The target is an L,D-transpeptidase catalytic domain-containing protein from Hyphomicrobiales, possibly just one domain of the full protein. Enzymes of this family typically cross-link the bacterial cell wall.

Target sequence: MNSKSRGAFVAIALSSGLLVSGCSSFDGAPSRILGYAFNGSLSGTYGSFEDNGRIVPAIPASVLMDRNVRREVLWTGKEKPGTIVVDPENHYLFLVEEGGIARRYAIGVGKEGFAFSGTTTVKRKADWPGWTPTDNMIRRDPDRYGQFAGGVPGGLNNPLGARALYLYRGGRDTHFRIHGTNEPHTVGRSMSSGCIRMMNQDVIDLEDRVPIGTRVIVRRGAYEDGAATV

Starting design, an 84-residue minibinder: MPDPLDRAEDAVTALLDSRPDGPYRAAMERLRDALRRLAEDLRDFGFPPLRPGSLQSMYFIQLLEHTFPELDDDVFAAIEAALA

The two are predicted to dock like this:
Amino acid sequence: MNSKSRGAFVAIALSSGLLVSGCSSFDGAPSRILGYAFNGSLSGTYGSFEDNGRIVPAIPASVLMDRNVRREVLWTGKEKPGTIVVDPENHYLFLVEEGGIARRYAIGVGKEGFAFSGTTTVKRKADWPGWTPTDNMIRRDPDRYGQFAGGVPGGLNNPLGARALYLYRGGRDTHFRIHGTNEPHTVGRSMSSGCIRMMNQDVIDLEDRVPIGTRVIVRRGAYEDGAATV
Amino acid sequence: MPDPLDRAEDAVTALLDSRPDGPYRAAMERLRDALRRLAEDLRDFGFPPLRPGSLQSMYFIQLLEHTFPELDDDVFAAIEAALA
């Protein structure tokens, strides 16, 4: 049983002020979102499960600190429901929902992630994305990269993990991605590999909820007065 | 054995000696600093060094290339040699 933080259900009974408003519908979606298992009730939202013919491993307990578990939180920002807001400095991604609430996910970002900021749009999504070296990489070192010219298939050894959301600005690929990981221990930290990384269970939940065209606002990183932009 | 990312940083530093001040040199300096930061982060958190020849290292090189599209092949070749 995956004790997911059901979409709008987390702490629903206890956050009575917001949930009593009745603005959000919590019926049904959370209880069926992940076909979580068996005794998935024991491991909850971050247990092992099958996704598109592949086993997503359970997230180790050492990674599942309270700050890393997805949950519903109060949202006081002005963004419209359906907007993704990324806060790289605090290692969170928020999906803004109806009723003054957002669904919060832990993220890992590299130092390059702090240099990327501003408004983008999800232009493409992929399940178990492949990875391919650039043409420049292959030309530069065909002995190293040529074997991968046809692409590295998606899978548990692929650094992109179970999903990728491809971010565009002004019709141009930013090359920034929100994606899963095969290294879940790096989520919630400022590690210098990958764009915006999420635990596979979390990026699957996010991808199921956001359509192509979703606006993604990436806040500026932790530079002093010179916060970097993309 | 020297850390592969420390070797990559050294290789970029050697290339910097021949570059005049300007935006190209500044981009190389930012890339060198990114290599240093990753090596330091991995050590500070007790993680193993970036493994040469791994898919993770190749993905990292691709990220650098996308982050610094103005830099020439000789810079990335030097990093690739250090991470071989």

The site combined an aromatic patch on the target (Trp131, Tyr145, Phe148), a basic edge around Arg140 and Arg144, and loops carrying His175 and Met191. The binder's third helix lay against the aromatic patch, its fourth faced the arginines, and its second reached Met191. None of these binders was made or assayed, so every structure and outcome below is a prediction.

## Mutant 1: H66D

The binder's His66, in the third helix, rested against the target's His175. With aspartate there, predicted affinity held steady, and the starting sequence remained the working design. Asp66 still met His175, while the binder's Glu65 lost its hydrogen bond to the target's Thr134. A negative charge apparently offered this spot no advantage.

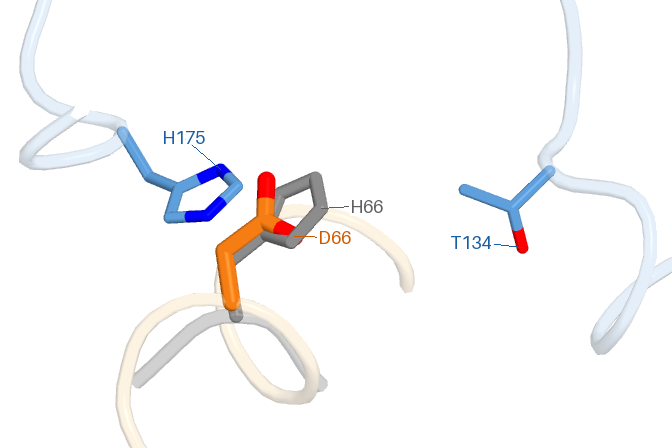
H66D beside the target's Thr134 and His175, with the old side chain in gray, the new one in orange and target residues in blue. The close-ups each come from a single predicted structure, whose polar contacts are dashed; only those that persist from model to model count as bonds in the text.

## Mutant 2: F60S

Phe60, also in the binder's third helix, only grazed the target's Ser192. The serine mutant came out level in the prediction and was set aside. Ser60 had no consistent contact, and small gains and losses appeared elsewhere. The ring probably contributed little in this version of the interface.

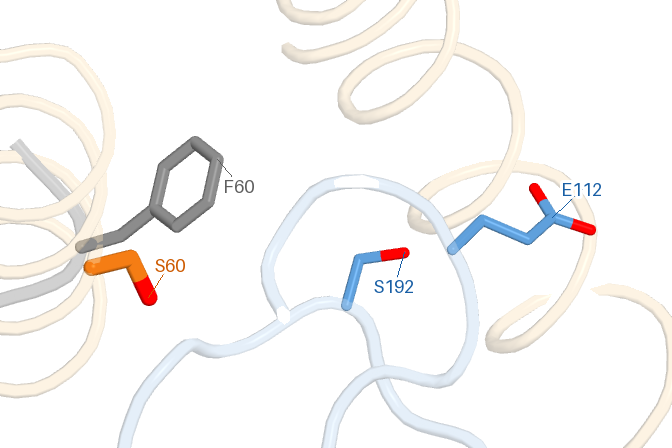
F60S, shown with the target's Glu112 and Ser192.

## Mutant 3: A34I

Ala34, in the binder's second helix, made no lasting contact with the target. Predicted affinity rose with isoleucine, and this mutant became the working design. Ile34 lay against the target's Glu112 and Gly113. The larger, branched side chain likely bridged a gap that alanine's methyl group could not, and glycine, having no side chain, leaves room for such an approach.

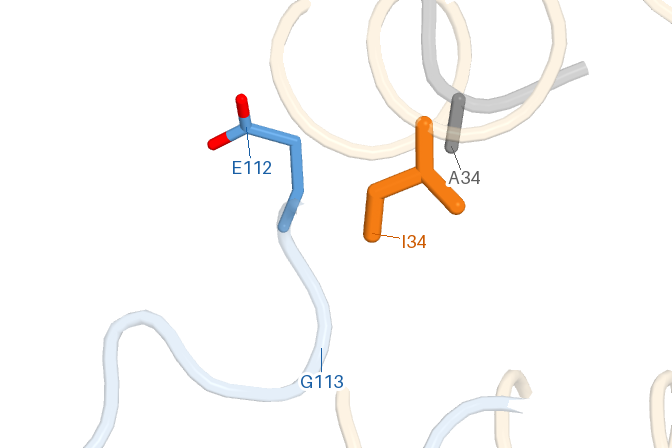
A34I near the target's Glu112 and Gly113.

## Mutant 4: H66M

This change replaced the binder's His66, still against the target's His175, with methionine. The mutant was superior by the score and was carried forward. Met66 kept that contact, and the bond from the binder's Glu65 to the target's Thr134 disappeared, as it had with aspartate. The contacts alone did not explain the gain, but a flexible, nonpolar side chain may have suited the histidine ring better than either polar one.

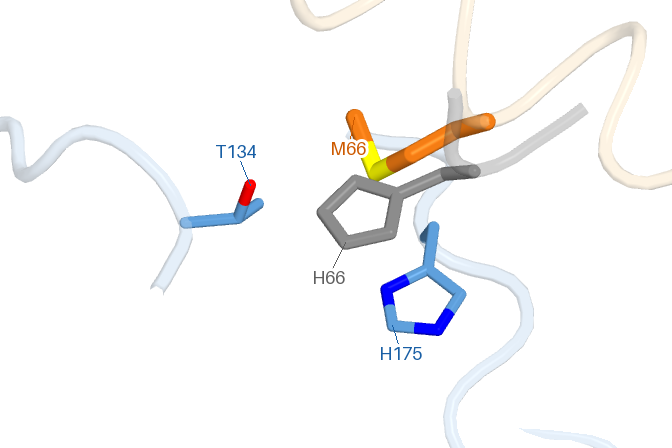
H66M with the target's Thr134 and His175.

## Mutant 5: L63Q

Leu63, in the binder's third helix, brushed the target's Ser193, Gly194 and Cys195. Glutamine came out ahead in the prediction and joined the working design. Gln63 settled against Ser193. Elsewhere, the binder's Gln56 gained a hydrogen bond to the target's Asn182, and its Leu38 reached the target's Lys111. An amide plausibly fitted this small, polar stretch better than leucine, though the benefit may have come partly from those other contacts.

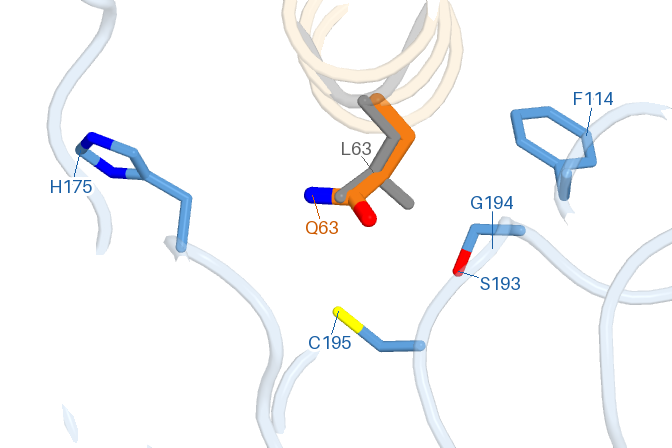
L63Q among the target's Phe114, His175, Ser193, Gly194 and Cys195.

## Mutant 6: R37M/F45Y

Both changes fell in the binder's second helix. Arg37 touched the target's Lys111 and formed a salt bridge with Glu112, while Phe45 leaned on the target's Arg189 and Met191. Together they left predicted affinity about the same, and neither was kept. Tyr45 preserved the ring's contacts. Met37 stayed against Lys111 without the salt bridge, whose loss may have been offset by removing a positive charge beside that lysine.

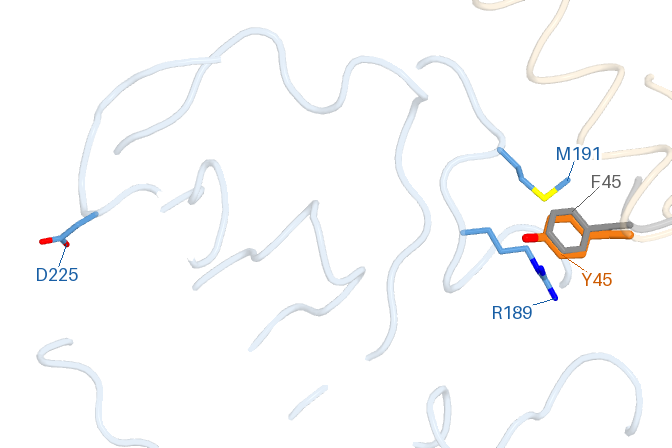
F45Y, one change of the pair, with the target's Arg189, Met191 and Asp225.

## Mutant 7: F45H

Here histidine alone replaced the binder's Phe45, the ring against the target's Arg189 and Met191. The score did not separate this mutant from the working design, which stayed in place. His45 hydrogen-bonded to Arg189 but left Met191, and the second helix lost several contacts with the target's Lys111. The new polar bond may have roughly balanced those losses.

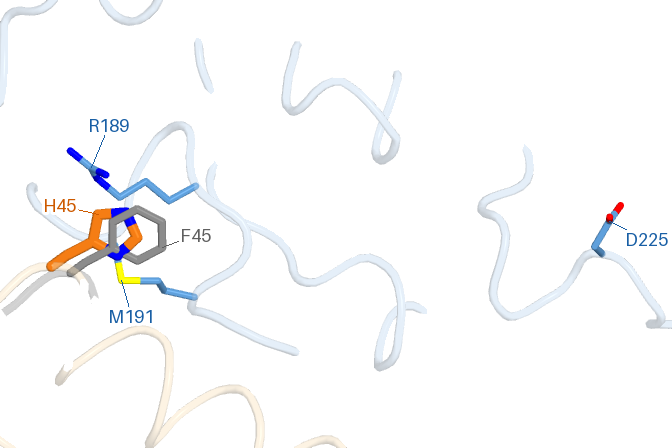
F45H beside the target's Arg189, Met191 and Asp225.

## Mutant 8: L55T/M58I

In the binder's third helix, Leu55 touched the target's Trp131 and Val152, and Met58 lay among Trp131, Arg144, Tyr145 and Phe148. Predicted affinity fell with this pair, so it was dropped. Thr55 traded Val152 for Phe148 and a hydrogen bond to the backbone of Asn157, while Ile58 traded Arg144 for Pro133. Both new residues branch close to the backbone, which helices tend to disfavor, and they may have filled the aromatic patch less snugly. Their separate effects could not be told apart.

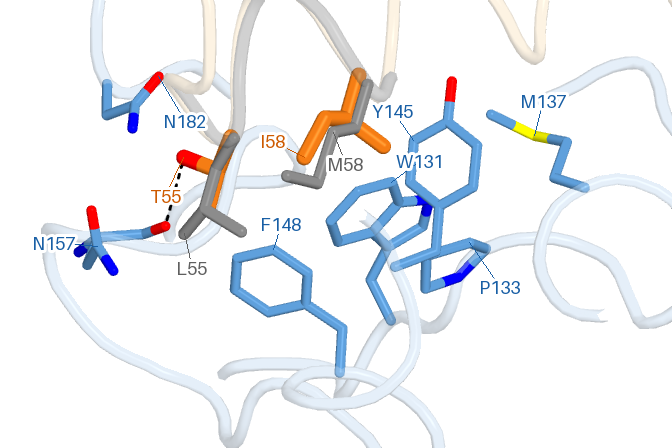
L55T/M58I at the target's Trp131, Pro133, Tyr145, Phe148 and nearby residues.

## Mutant 9: F47I/M58K

Phe47, in a binder loop, contacted the target's His185 and Met191, and Met58 occupied the aromatic patch. This mutant came out far behind in the prediction and was discarded. It could not be placed reliably on the target, so there were no new contacts to read. Lysine would have brought a positive charge into a largely nonpolar spot beside Arg144, a plausible cause, although Ile47 may have shared responsibility.

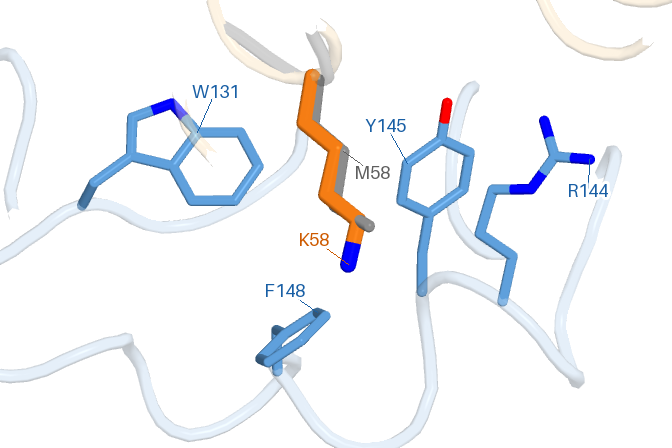
M58K, laid onto the earlier design's pose, with the target's Trp131, Arg144, Tyr145 and Phe148.

## Mutant 10: L42F/F76I

The binder's Leu42, in the second helix, touched the target's Met191, and its Phe76, in the fourth, rested on the target's Arg140. The pair was expected neither to help nor to hurt, and was not adopted. Each new residue kept its predecessor's partner, suggesting that these spots accepted more than one nonpolar shape, unless opposing effects canceled.

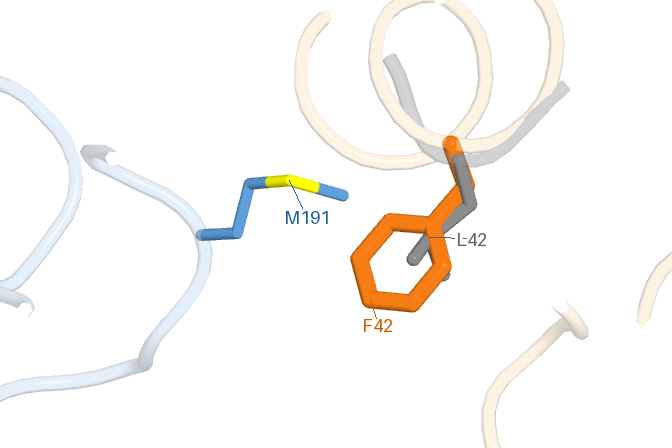
L42F, one change of the pair, against the target's Met191.

## Mutant 11: D41E

Asp41, in the binder's second helix, touched the target's Met191 and formed a salt bridge with Lys111. Lengthening it to glutamate made no real difference to predicted affinity, and aspartate stayed. Glu41 lay against Ser190 and Met191, giving up Lys111, as did the binder's Arg37 and Leu38. These lysine contacts thus seemed replaceable.

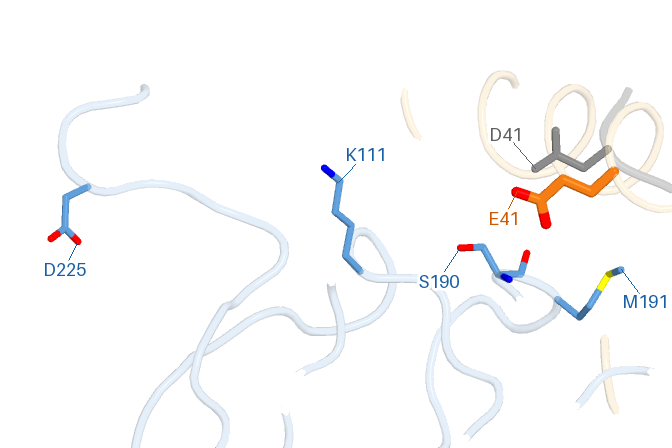
D41E with the target's Lys111, Ser190, Met191 and Asp225.

## Mutant 12: M66F/E80D

The binder's Met66 sat against the target's His175. Its Glu80, in the fourth helix, formed a salt bridge with the target's Arg140 and hydrogen bonds involving Tyr145 and Arg144, close to the like-charged Asp141. The mutant came out ahead in the prediction and became the working design.

Phe66 reached Thr134 as well as His175. Asp80 kept the hydrogen bonds and paired with both Arg140 and Arg144, although the binder's Asp73 lost its bridge to Arg140. The binder's Gln56 also gained a hydrogen bond to the target's Glu183. Broader packing by the ring, a better placed carboxylate, or both could have produced the gain.

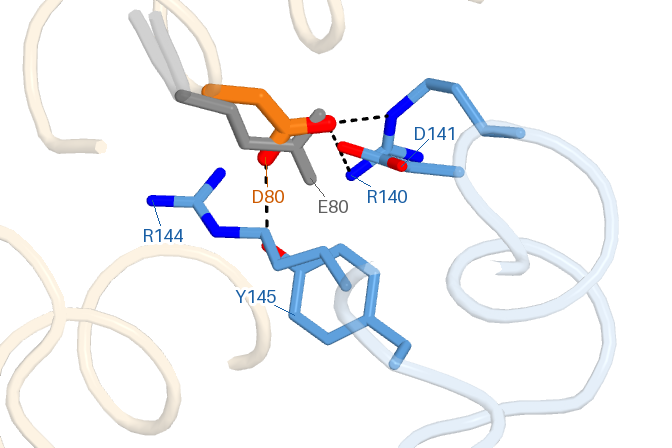
E80D, one change of the pair, among the target's Arg140, Asp141, Arg144 and Tyr145.

## Mutant 13: F47L

The binder's loop residue Phe47 now touched the target's His185, Arg189 and Met191. Leucine was on a par by the score and was not retained. It held His185 and Met191 but lost Arg189. A ring therefore seemed unnecessary here, which pointed further toward Lys58 as the trouble in F47I/M58K, though leucine and isoleucine differ in shape.

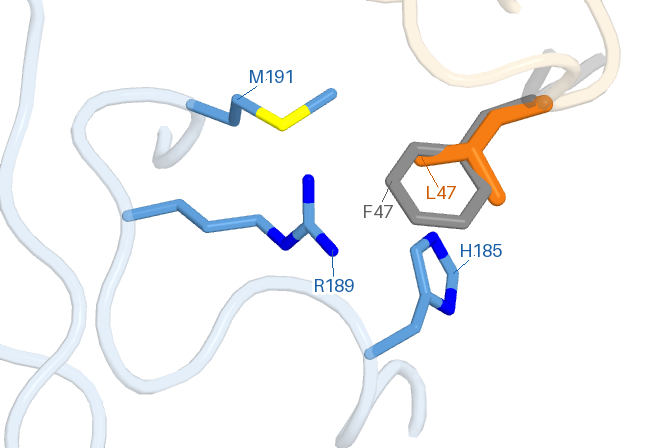
F47L near the target's His185, Arg189 and Met191.

## Mutant 14: F45Y

Tyrosine again replaced the binder's Phe45 against the target's Arg189 and Met191, this time on its own. Predicted affinity was essentially unchanged, so phenylalanine remained. Tyr45 made the same contacts, and its hydroxyl appeared to add nothing.

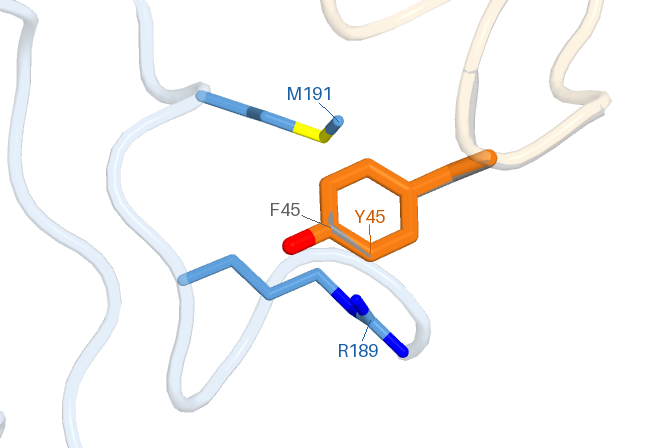
F45Y with the target's Arg189 and Met191.

## Mutant 15: T67N

Thr67, in the binder's third helix, lay against the target's Phe114. Asparagine tied in the prediction and was left out. It touched the same ring, so either small polar residue seemed adequate.

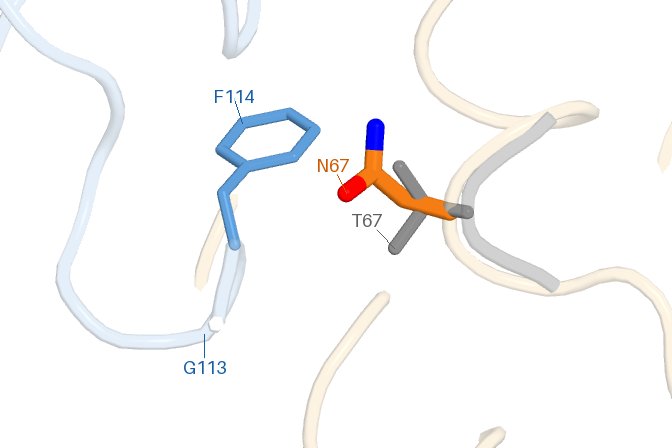
T67N beside the target's Gly113 and Phe114.

## What the predictions favor

The best design overall was mutant 12, carrying A34I/L63Q/H66F/E80D relative to the start. Its predicted affinity was far higher than the starting design's, and its interface was modelled with confidence.

Final sequence: MPDPLDRAEDAVTALLDSRPDGPYRAAMERLRDILRRLAEDLRDFGFPPLRPGSLQSMYFIQQLEFTFPELDDDVFAAIDAALA

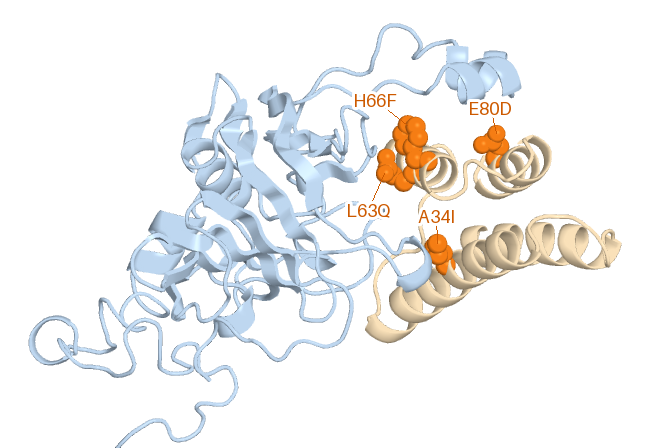
The whole final complex, with the target in pale blue, the binder in pale orange and side chains that differ from the start as orange spheres.

The binder's third helix carried the center of the interface. The predictions favored keeping Leu55 and Met58 against the target's aromatic patch around Trp131. The binder's Tyr59 and Gln62 hydrogen-bonded to the target's His179 and Trp131 respectively, though neither was varied.

Around that center, the predictions favored a larger nonpolar residue at binder position 34 near the target's Gly113, glutamine at 63 against Ser193, and a nonpolar side chain at 66 against His175. The best combination paired phenylalanine at 66 with aspartate at 80, facing the target's Arg140 and Arg144. Binder positions 41, 45, 47 and 67 tolerated modest changes without predicted gain.

The changes to avoid were those that disturbed the aromatic patch: threonine and isoleucine together at 55 and 58 and, most of all, lysine at 58, bearing in mind that it was only tried alongside isoleucine at 47.